How can a binder cover exposed isoleucine and methionine side chains while also accommodating nearby arginine, histidine and backbone groups? That is the chemical problem at this site on the phosphocarrier protein HPr from Paenibacillaceae.

Target sequence: MLTKTFTIQNPTGLHARPATLFVQKATSFPCEVNVIKGTKKINGKSIMGLMTLGAKLGEQITLEITGEQAEQAMEELGKLLMSVHG

Starting 94-residue minibinder: SSGVTADDVEEAAEILREIARETIKDNDASEEEIEELREEAKKLPKLLKSFYEKGKDKEKIRTVIEVIKEAKENDGDDVEDLKILLRLLEKDLQ

Modelled complex:
Amino acid sequence: MLTKTFTIQNPTGLHARPATLFVQKATSFPCEVNVIKGTKKINGKSIMGLMTLGAKLGEQITLEITGEQAEQAMEELGKLLMSVHG
Amino acid sequence: SSGVTADDVEEAAEILREIARETIKDNDASEEEIEELREEAKKLPKLLKSFYEKGKDKEKIRTVIEVIKEAKENDGDDVEDLKILLRLLEKDLQ
């Protein structure tokens, strides 16, 4: 299990386009991807889960990744979360 | 508030049609891409209405409606982005 915390850099947060890109990338990996904000934990491969998380500019979220290719998934998904425009 | 009404489902359908119309108007997309978006924009409201009438998964219905409203507020997607969003919502709903 890998865990890493990121601060949202998108001015509009994790809205439709950044969320869609994240879900598509997460789904390309065989590992389990969970996204945590505060007490909420959602499936990173679920668009409804990700968008209901309500992650806004400057908020911290934690990726929890388990399984095959977890390191590569953490690197690529982390890049998306740190990107201003996804 | 977890309540979902028939009016909420109809409002979401109207909002989605408006978003799709504006996205098509403001984008340089192929006829095929436009038609695919139009079909997705019809399909999702039908699924929402079906789930609502069956009394199934009210929390999922509410969540999809919230995402549609958010998509309207965060304008800037192109035809492909909106099409993908709608397909992912359909997948999660079912």

All structures and outcomes here are computed predictions, and real binding may differ. Each round changes the parent sequence, the best design so far. Residues are the binder's unless marked as the target's.

## Round 1

Problem: Val67 in helix 3 contacts target Met51. In helix 4, Leu88 contacts target Thr20, Val23 and Ile47, and Leu89 meets target Ile47. Does p.Val67Ala/p.Leu88Phe/p.Leu89Met improve binding?

Solution: No, predicted binding is far worse, and the parent stays. No reliable complex emerges; crowding by phenylalanine or lost valine packing may contribute.

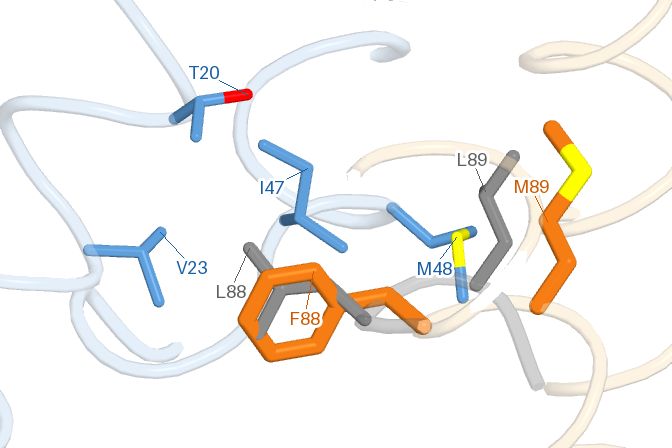
Changes p.Leu88Phe/p.Leu89Met, with old side chains gray and new ones orange, beside target Thr20, Val23, Ile47 and Met48 in blue. Dashes in these pictures mark polar contacts in a single prediction; the description keeps to bonds found in a majority of the models.

## Round 2

Problem: Val64 grazes target Met48, loop residue Asp75 has no stable contact, and Asp81 in helix 4 forms a salt bridge with target Arg17. What is expected of p.Val64Ala/p.Asp75Pro/p.Asp81Thr?

Solution: Predicted binding improves, making this the parent sequence. Thr81 hydrogen-bonds to target Arg17 and packs against target Thr20, while Pro75 stays clear. Threonine's mixed polar and nonpolar character may help, as may a stiffer loop.

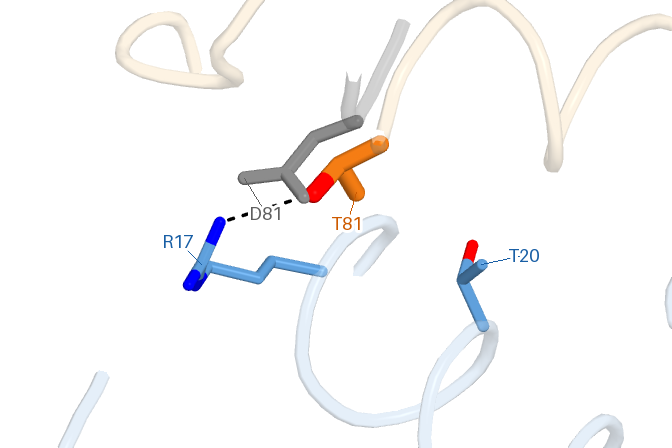
Change p.Asp81Thr beside target Arg17 and Thr20.

## Round 3

Problem: Glu70 in helix 3 contacts target Met51, and Leu88 meets target Val23 and Ile47. Asp92 in helix 4 hydrogen-bonds to target Ser46 and the backbone of target Ile47 and Met48. Would p.Glu70Tyr/p.Leu88Phe/p.Asp92Tyr bind more weakly or more strongly?

Solution: Far more weakly, the prediction says, so the parent stands. The binder has no dependable placement, perhaps because the rings crowd the interface and displace aspartate's hydrogen bonds.

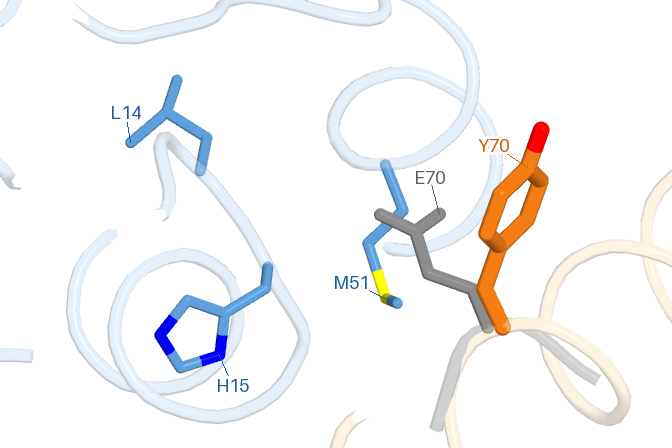
Change p.Glu70Tyr, overlaid on the parent's pose, near target His15 and Met51.

## Round 4

Problem: Lys60 in helix 3 brushes target Met48, and Asp92 bonds to target Ser46 and the adjoining backbone. Should I prioritize p.Lys60Thr/p.Asp92Val?

Solution: No, predicted binding falls sharply. The pose is uncertain, but a plausible cause is that valine's side chain cannot accept hydrogen bonds.

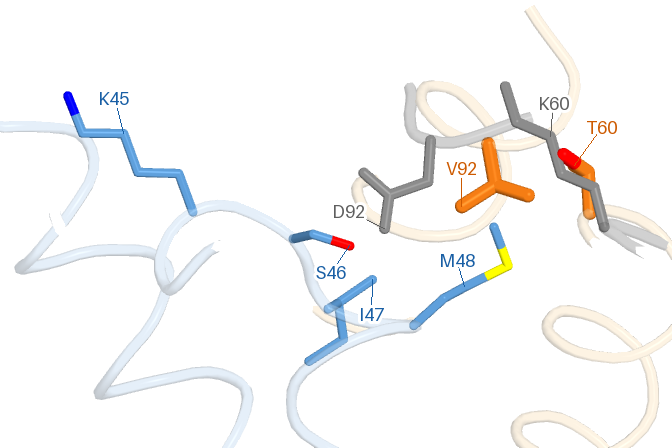
Changes p.Lys60Thr/p.Asp92Val, overlaid on the parent's pose, near target Ser46, Ile47 and Met48.

## Round 5

Problem: Glu70 contacts target Met51, Asp92 bonds around target Ser46, and Leu93 grazes target Met48. Does p.Glu70Gln/p.Asp92Val/p.Leu93Tyr improve binding?

Solution: No, modelled binding is far worse, with no trustworthy pose. Val92 recurs with different partners, strengthening the suspicion that aspartate matters here.

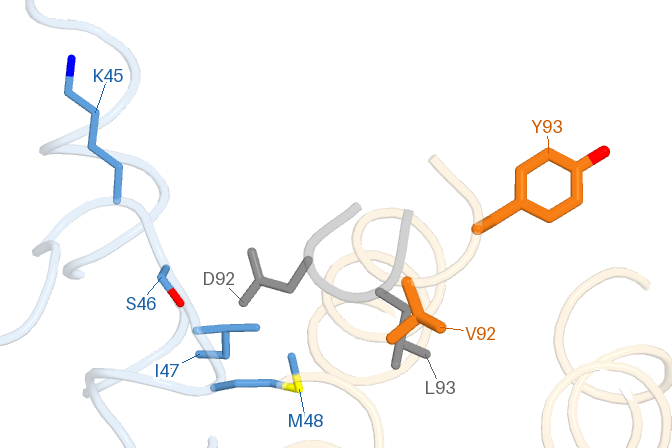
Changes p.Asp92Val/p.Leu93Tyr, overlaid on the parent's pose, near target Ser46, Ile47 and Met48.

## Round 6

Problem: Thr81 contacts target Arg17 and Thr20, while Leu88 rests against target Val23 and Ile47. What is expected of p.Thr81Asp/p.Leu88Gly?

Solution: Predicted binding is greatly impaired. Asp81 regains its salt bridge, but Gly88 hardly reaches target Ile47, and Leu89 loses that contact. Glycine probably leaves a gap and may loosen helix 4.

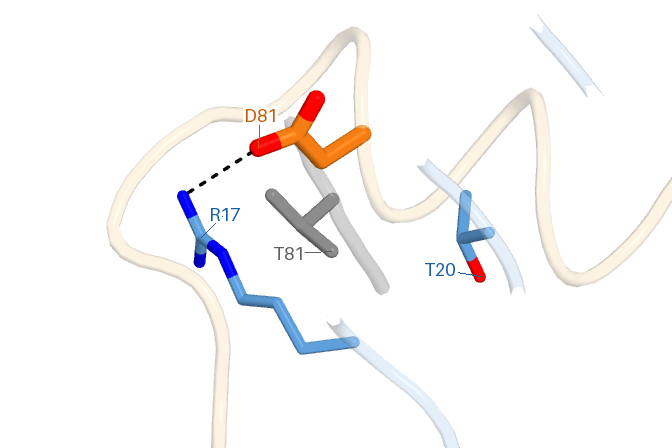
Change p.Thr81Asp beside target Arg17 and Thr20.

## Round 7

Problem: Thr63 in helix 3 contacts target Met48. In helix 4, Ile84 meets target Thr20 and Gln24, and Leu85 meets target Ile47. Would p.Thr63Asn/p.Ile84Val/p.Leu85Met weaken or strengthen binding?

Solution: Probably neither; predictions are roughly equal, and the parent stays. Asn63 adds target Thr52, Val84 keeps both neighbours, and Met85 shifts to target Thr20. Gains and losses may cancel.

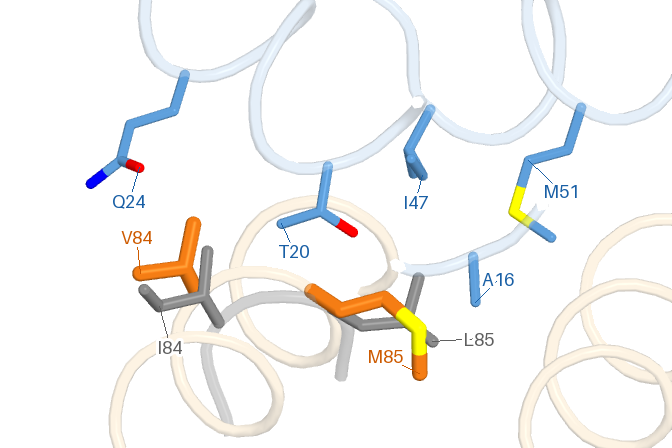
Changes p.Ile84Val/p.Leu85Met beside target Thr20, Gln24 and Ile47.

## Round 8

Problem: Lys60 and Ala64 skim target Met48, while Leu89 packs against target Ile47 and Met48. Should I prioritize p.Lys60Arg/p.Ala64Ser/p.Leu89Ala?

Solution: No, expected binding falls. Arg60 makes no lasting contact, and Ser64 and Ala89 only brush the target. Alanine is probably too short to cover this hydrophobic patch.

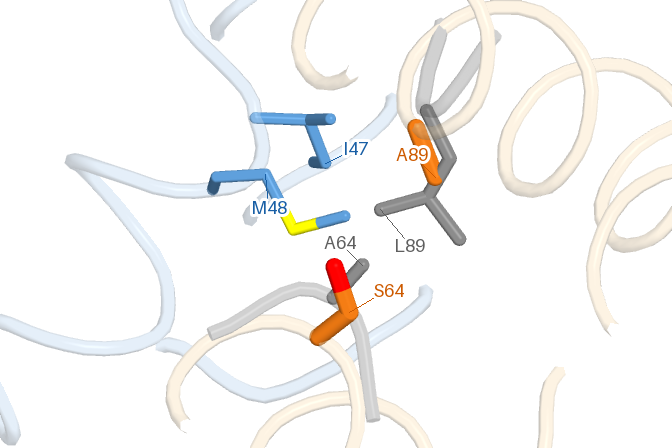
Changes p.Ala64Ser/p.Leu89Ala beside target Ile47 and Met48.

## Round 9

Problem: Ala64 grazes target Met48, Glu70 contacts target Met51, and Leu88 meets target Val23 and Ile47. Does p.Ala64Tyr/p.Glu70Ile/p.Leu88Ala improve binding?

Solution: No, computed binding is far worse, without a settled pose. Every Leu88 replacement so far accompanies a large loss, suggesting that leucine's shape matters, though none is tested alone.

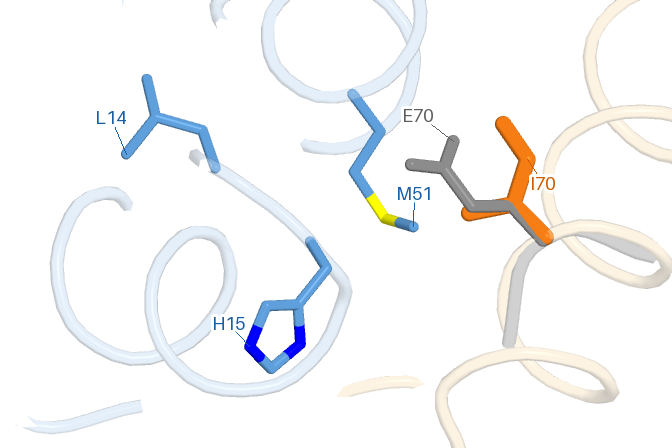
Change p.Glu70Ile, overlaid on the parent's pose, near target His15 and Met51.

## Round 10

Problem: In helix 3, Ala64 and Glu66 skim target Met48 and Thr52 respectively. Leu89 covers target Ile47 and Met48. What is expected of p.Ala64Ile/p.Glu66Asp/p.Leu89Asn?

Solution: Predicted binding is severely impaired, and no reliable arrangement appears. Polar asparagine may suit the greasy patch poorly, and Ile64 may crowd it.

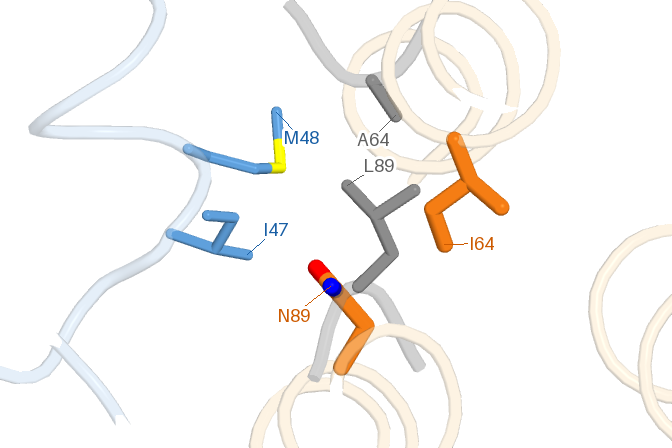
Changes p.Ala64Ile/p.Leu89Asn beside target Ile47 and Met48.

## Round 11

Problem: Loop residue Asp77 grazes target Ala16 and Arg17, and Leu89 contacts target Ile47 and Met48. Would p.Asp77Leu/p.Leu89Met bind more weakly or more strongly?

Solution: More strongly, by prediction, and both changes carry forward. Leu77 packs against target Ala16 and Arg17, while Met89 only brushes target Ile47. The new nonpolar loop contact seems the likelier source of the gain.

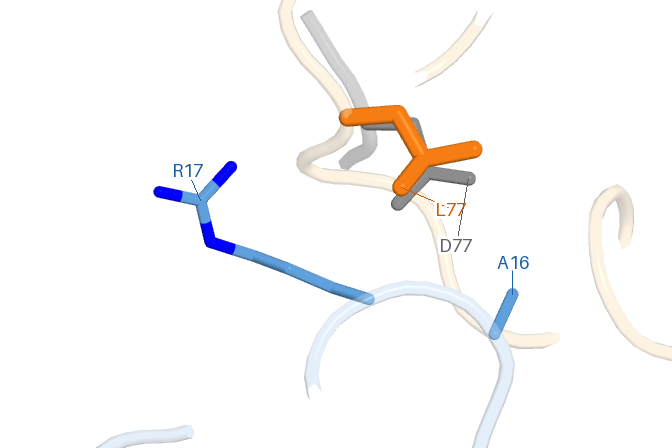
Change p.Asp77Leu beside target Ala16 and Arg17.

## Round 12

Problem: Ala71 in helix 3 skims target Ala16, Lys91 in helix 4 skims target Thr27, and Asp92 bonds around target Ser46. Should I prioritize p.Ala71Leu/p.Lys91Met/p.Asp92Ser?

Solution: No, predicted binding falls. Leu71 touches lightly, Met91 has no stable contact, and Ser92 only packs against target Met48. Short, neutral serine apparently cannot reproduce the carboxylate's hydrogen bonds.

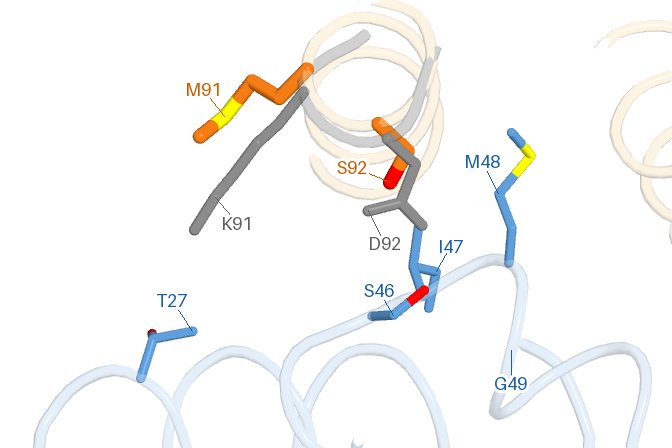
Changes p.Lys91Met/p.Asp92Ser beside target Thr27, Ser46 and Met48.

## Round 13

Problem: Gly3, near the N-terminus, has no stable contact. Glu70 now meets target His15 and Met51 and hydrogen-bonds to the backbone of target Ala16. Does p.Gly3Val/p.Glu70Ala improve binding?

Solution: Yes, predicted binding improves, giving a new parent sequence. Val3 stays clear, Ala70 only grazes target Met51, and Met89 gains target Met48. These contacts do not readily explain the gain.

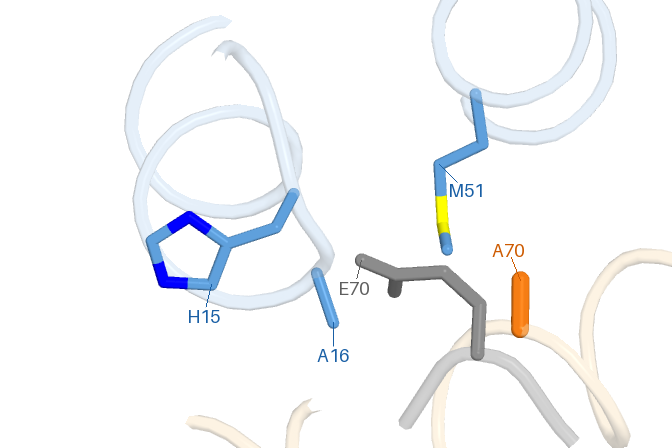
Change p.Glu70Ala beside target His15, Ala16 and Met51.

## Round 14

Problem: Glu66 brushes target Thr52, Leu77 covers target Ala16 and Arg17, and loop neighbour Asp78 grazes that arginine. What is expected of p.Glu66Gln/p.Leu77Gly/p.Asp78Phe?

Solution: Modelled binding is impaired. Gln66 remains peripheral, Gly77 loses contact, and Phe78 lies against target Arg17. The ring may not compensate for losing leucine's packing and a negative charge near the arginine.

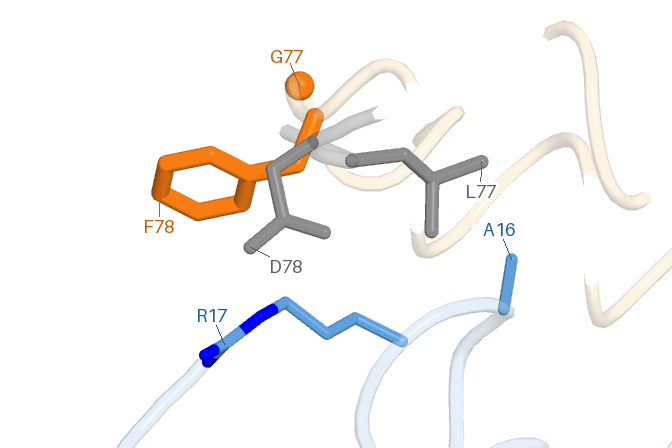
Changes p.Leu77Gly/p.Asp78Phe beside target Ala16 and Arg17.

## Round 15

Problem: Ala70 grazes target Met51, and Ile84 contacts target Thr20 and Gln24. Would p.Ala70Glu/p.Ile84Phe weaken or strengthen binding?

Solution: Weaker binding is predicted. Glu70 regains target His15 and Met51, but Phe84 loses target Thr20, and Met89 loses target Met48. Phenylalanine may fit poorly, and restoring glutamate may undo the gain of round 13.

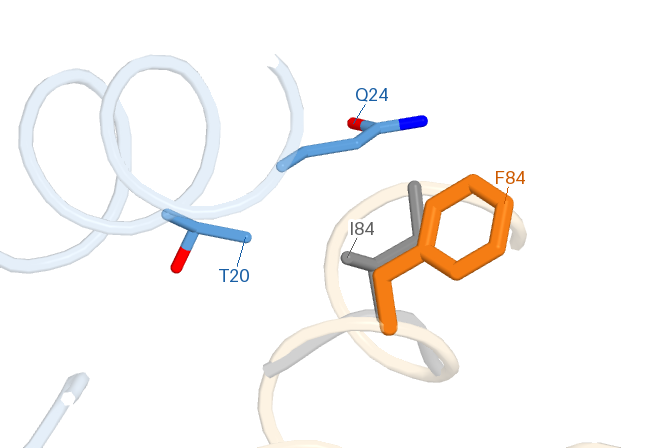
Change p.Ile84Phe beside target Thr20 and Gln24.

## Round 16

Problem: Ala71 skims target Ala16 and Met51, loop residue Asn74 contacts target His15, and Lys91 brushes target Thr27. Should I prioritize p.Ala71Leu/p.Asn74Asp/p.Lys91Arg?

Solution: Yes, predicted binding rises, and this becomes the parent sequence. Asp74 hydrogen-bonds to target His15 and the backbone of target Ala16, and Arg91 bonds to the backbone of target Lys45. Pro75 now engages target Thr12 and His15, while Leu71 touches only lightly. The added hydrogen bonds plausibly help, though no change is isolated.

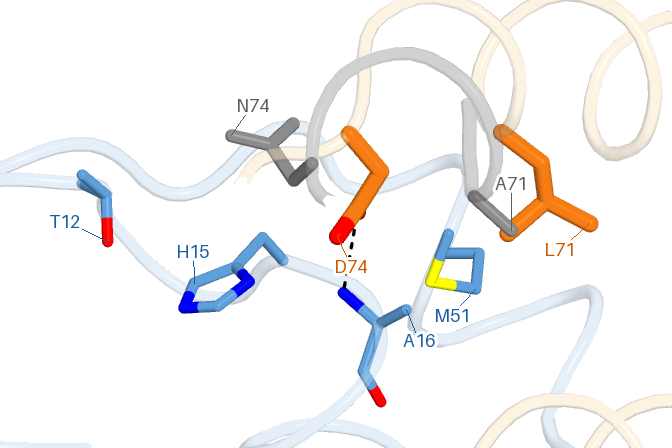
Changes p.Ala71Leu/p.Asn74Asp beside target Thr12, His15, Ala16 and Met51.

## Round 17

Problem: Val67 contacts target Met48 and Met51, and Asp74 bonds to target His15 and Ala16. Does p.Val67Leu/p.Asp74Gln improve binding?

Solution: No, predicted binding worsens. Leu67 keeps both contacts and Gln74 retains the backbone bond, but neither Gln74 nor Pro75 hydrogen-bonds to target His15. Longer, neutral glutamine may displace the loop.

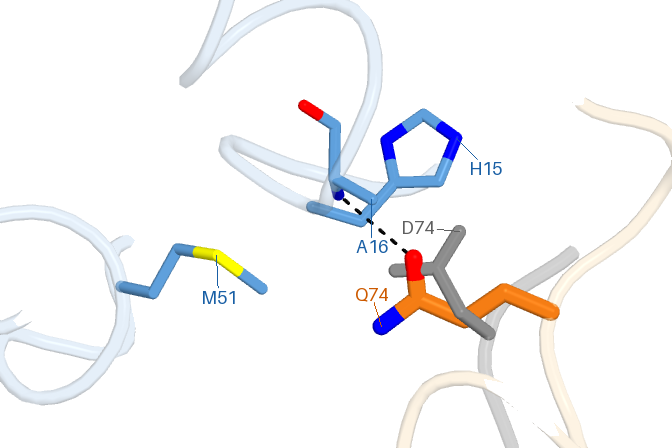
Change p.Asp74Gln beside target His15, Ala16 and Met51.

## What does this target want?

The best design comes from round 16, with predicted binding far better than the start. It combines the changes of rounds 2, 11, 13 and 16.

Final sequence: SSVVTADDVEEAAEILREIARETIKDNDASEEEIEELREEAKKLPKLLKSFYEKGKDKEKIRTAIEVIKALKEDPGLDVETLKILLRLMERDLQ

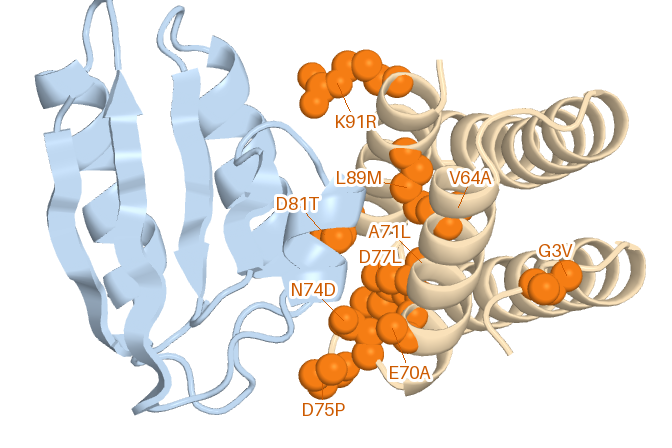
The final complex, with the target pale blue, the binder pale orange, and side chains that differ from the start as orange spheres.

The predictions favor a hydrophobic centre: Val67, Leu85, Leu88 and leucine or methionine at 89 cover target Val23, Ile47, Met48 and Met51. Beside them, isoleucine or valine at 84 fits target Thr20 and Gln24.

They also favor polar anchors on either side. Asp92 bonds to target Ser46 and the adjoining backbone, with Arg91 reaching the backbone of target Lys45. Asp74 and Pro75 engage target His15, while Asp78 and Thr81 meet target Arg17. Leucine at 77 and alanine at 70 accompany gains.

Because changes come in groups, individual preferences remain inferences. The predictions argue against replacing Asp92 or Leu88, and against a small or polar residue at 89, phenylalanine at 84, glycine at 77 or glutamine at 74.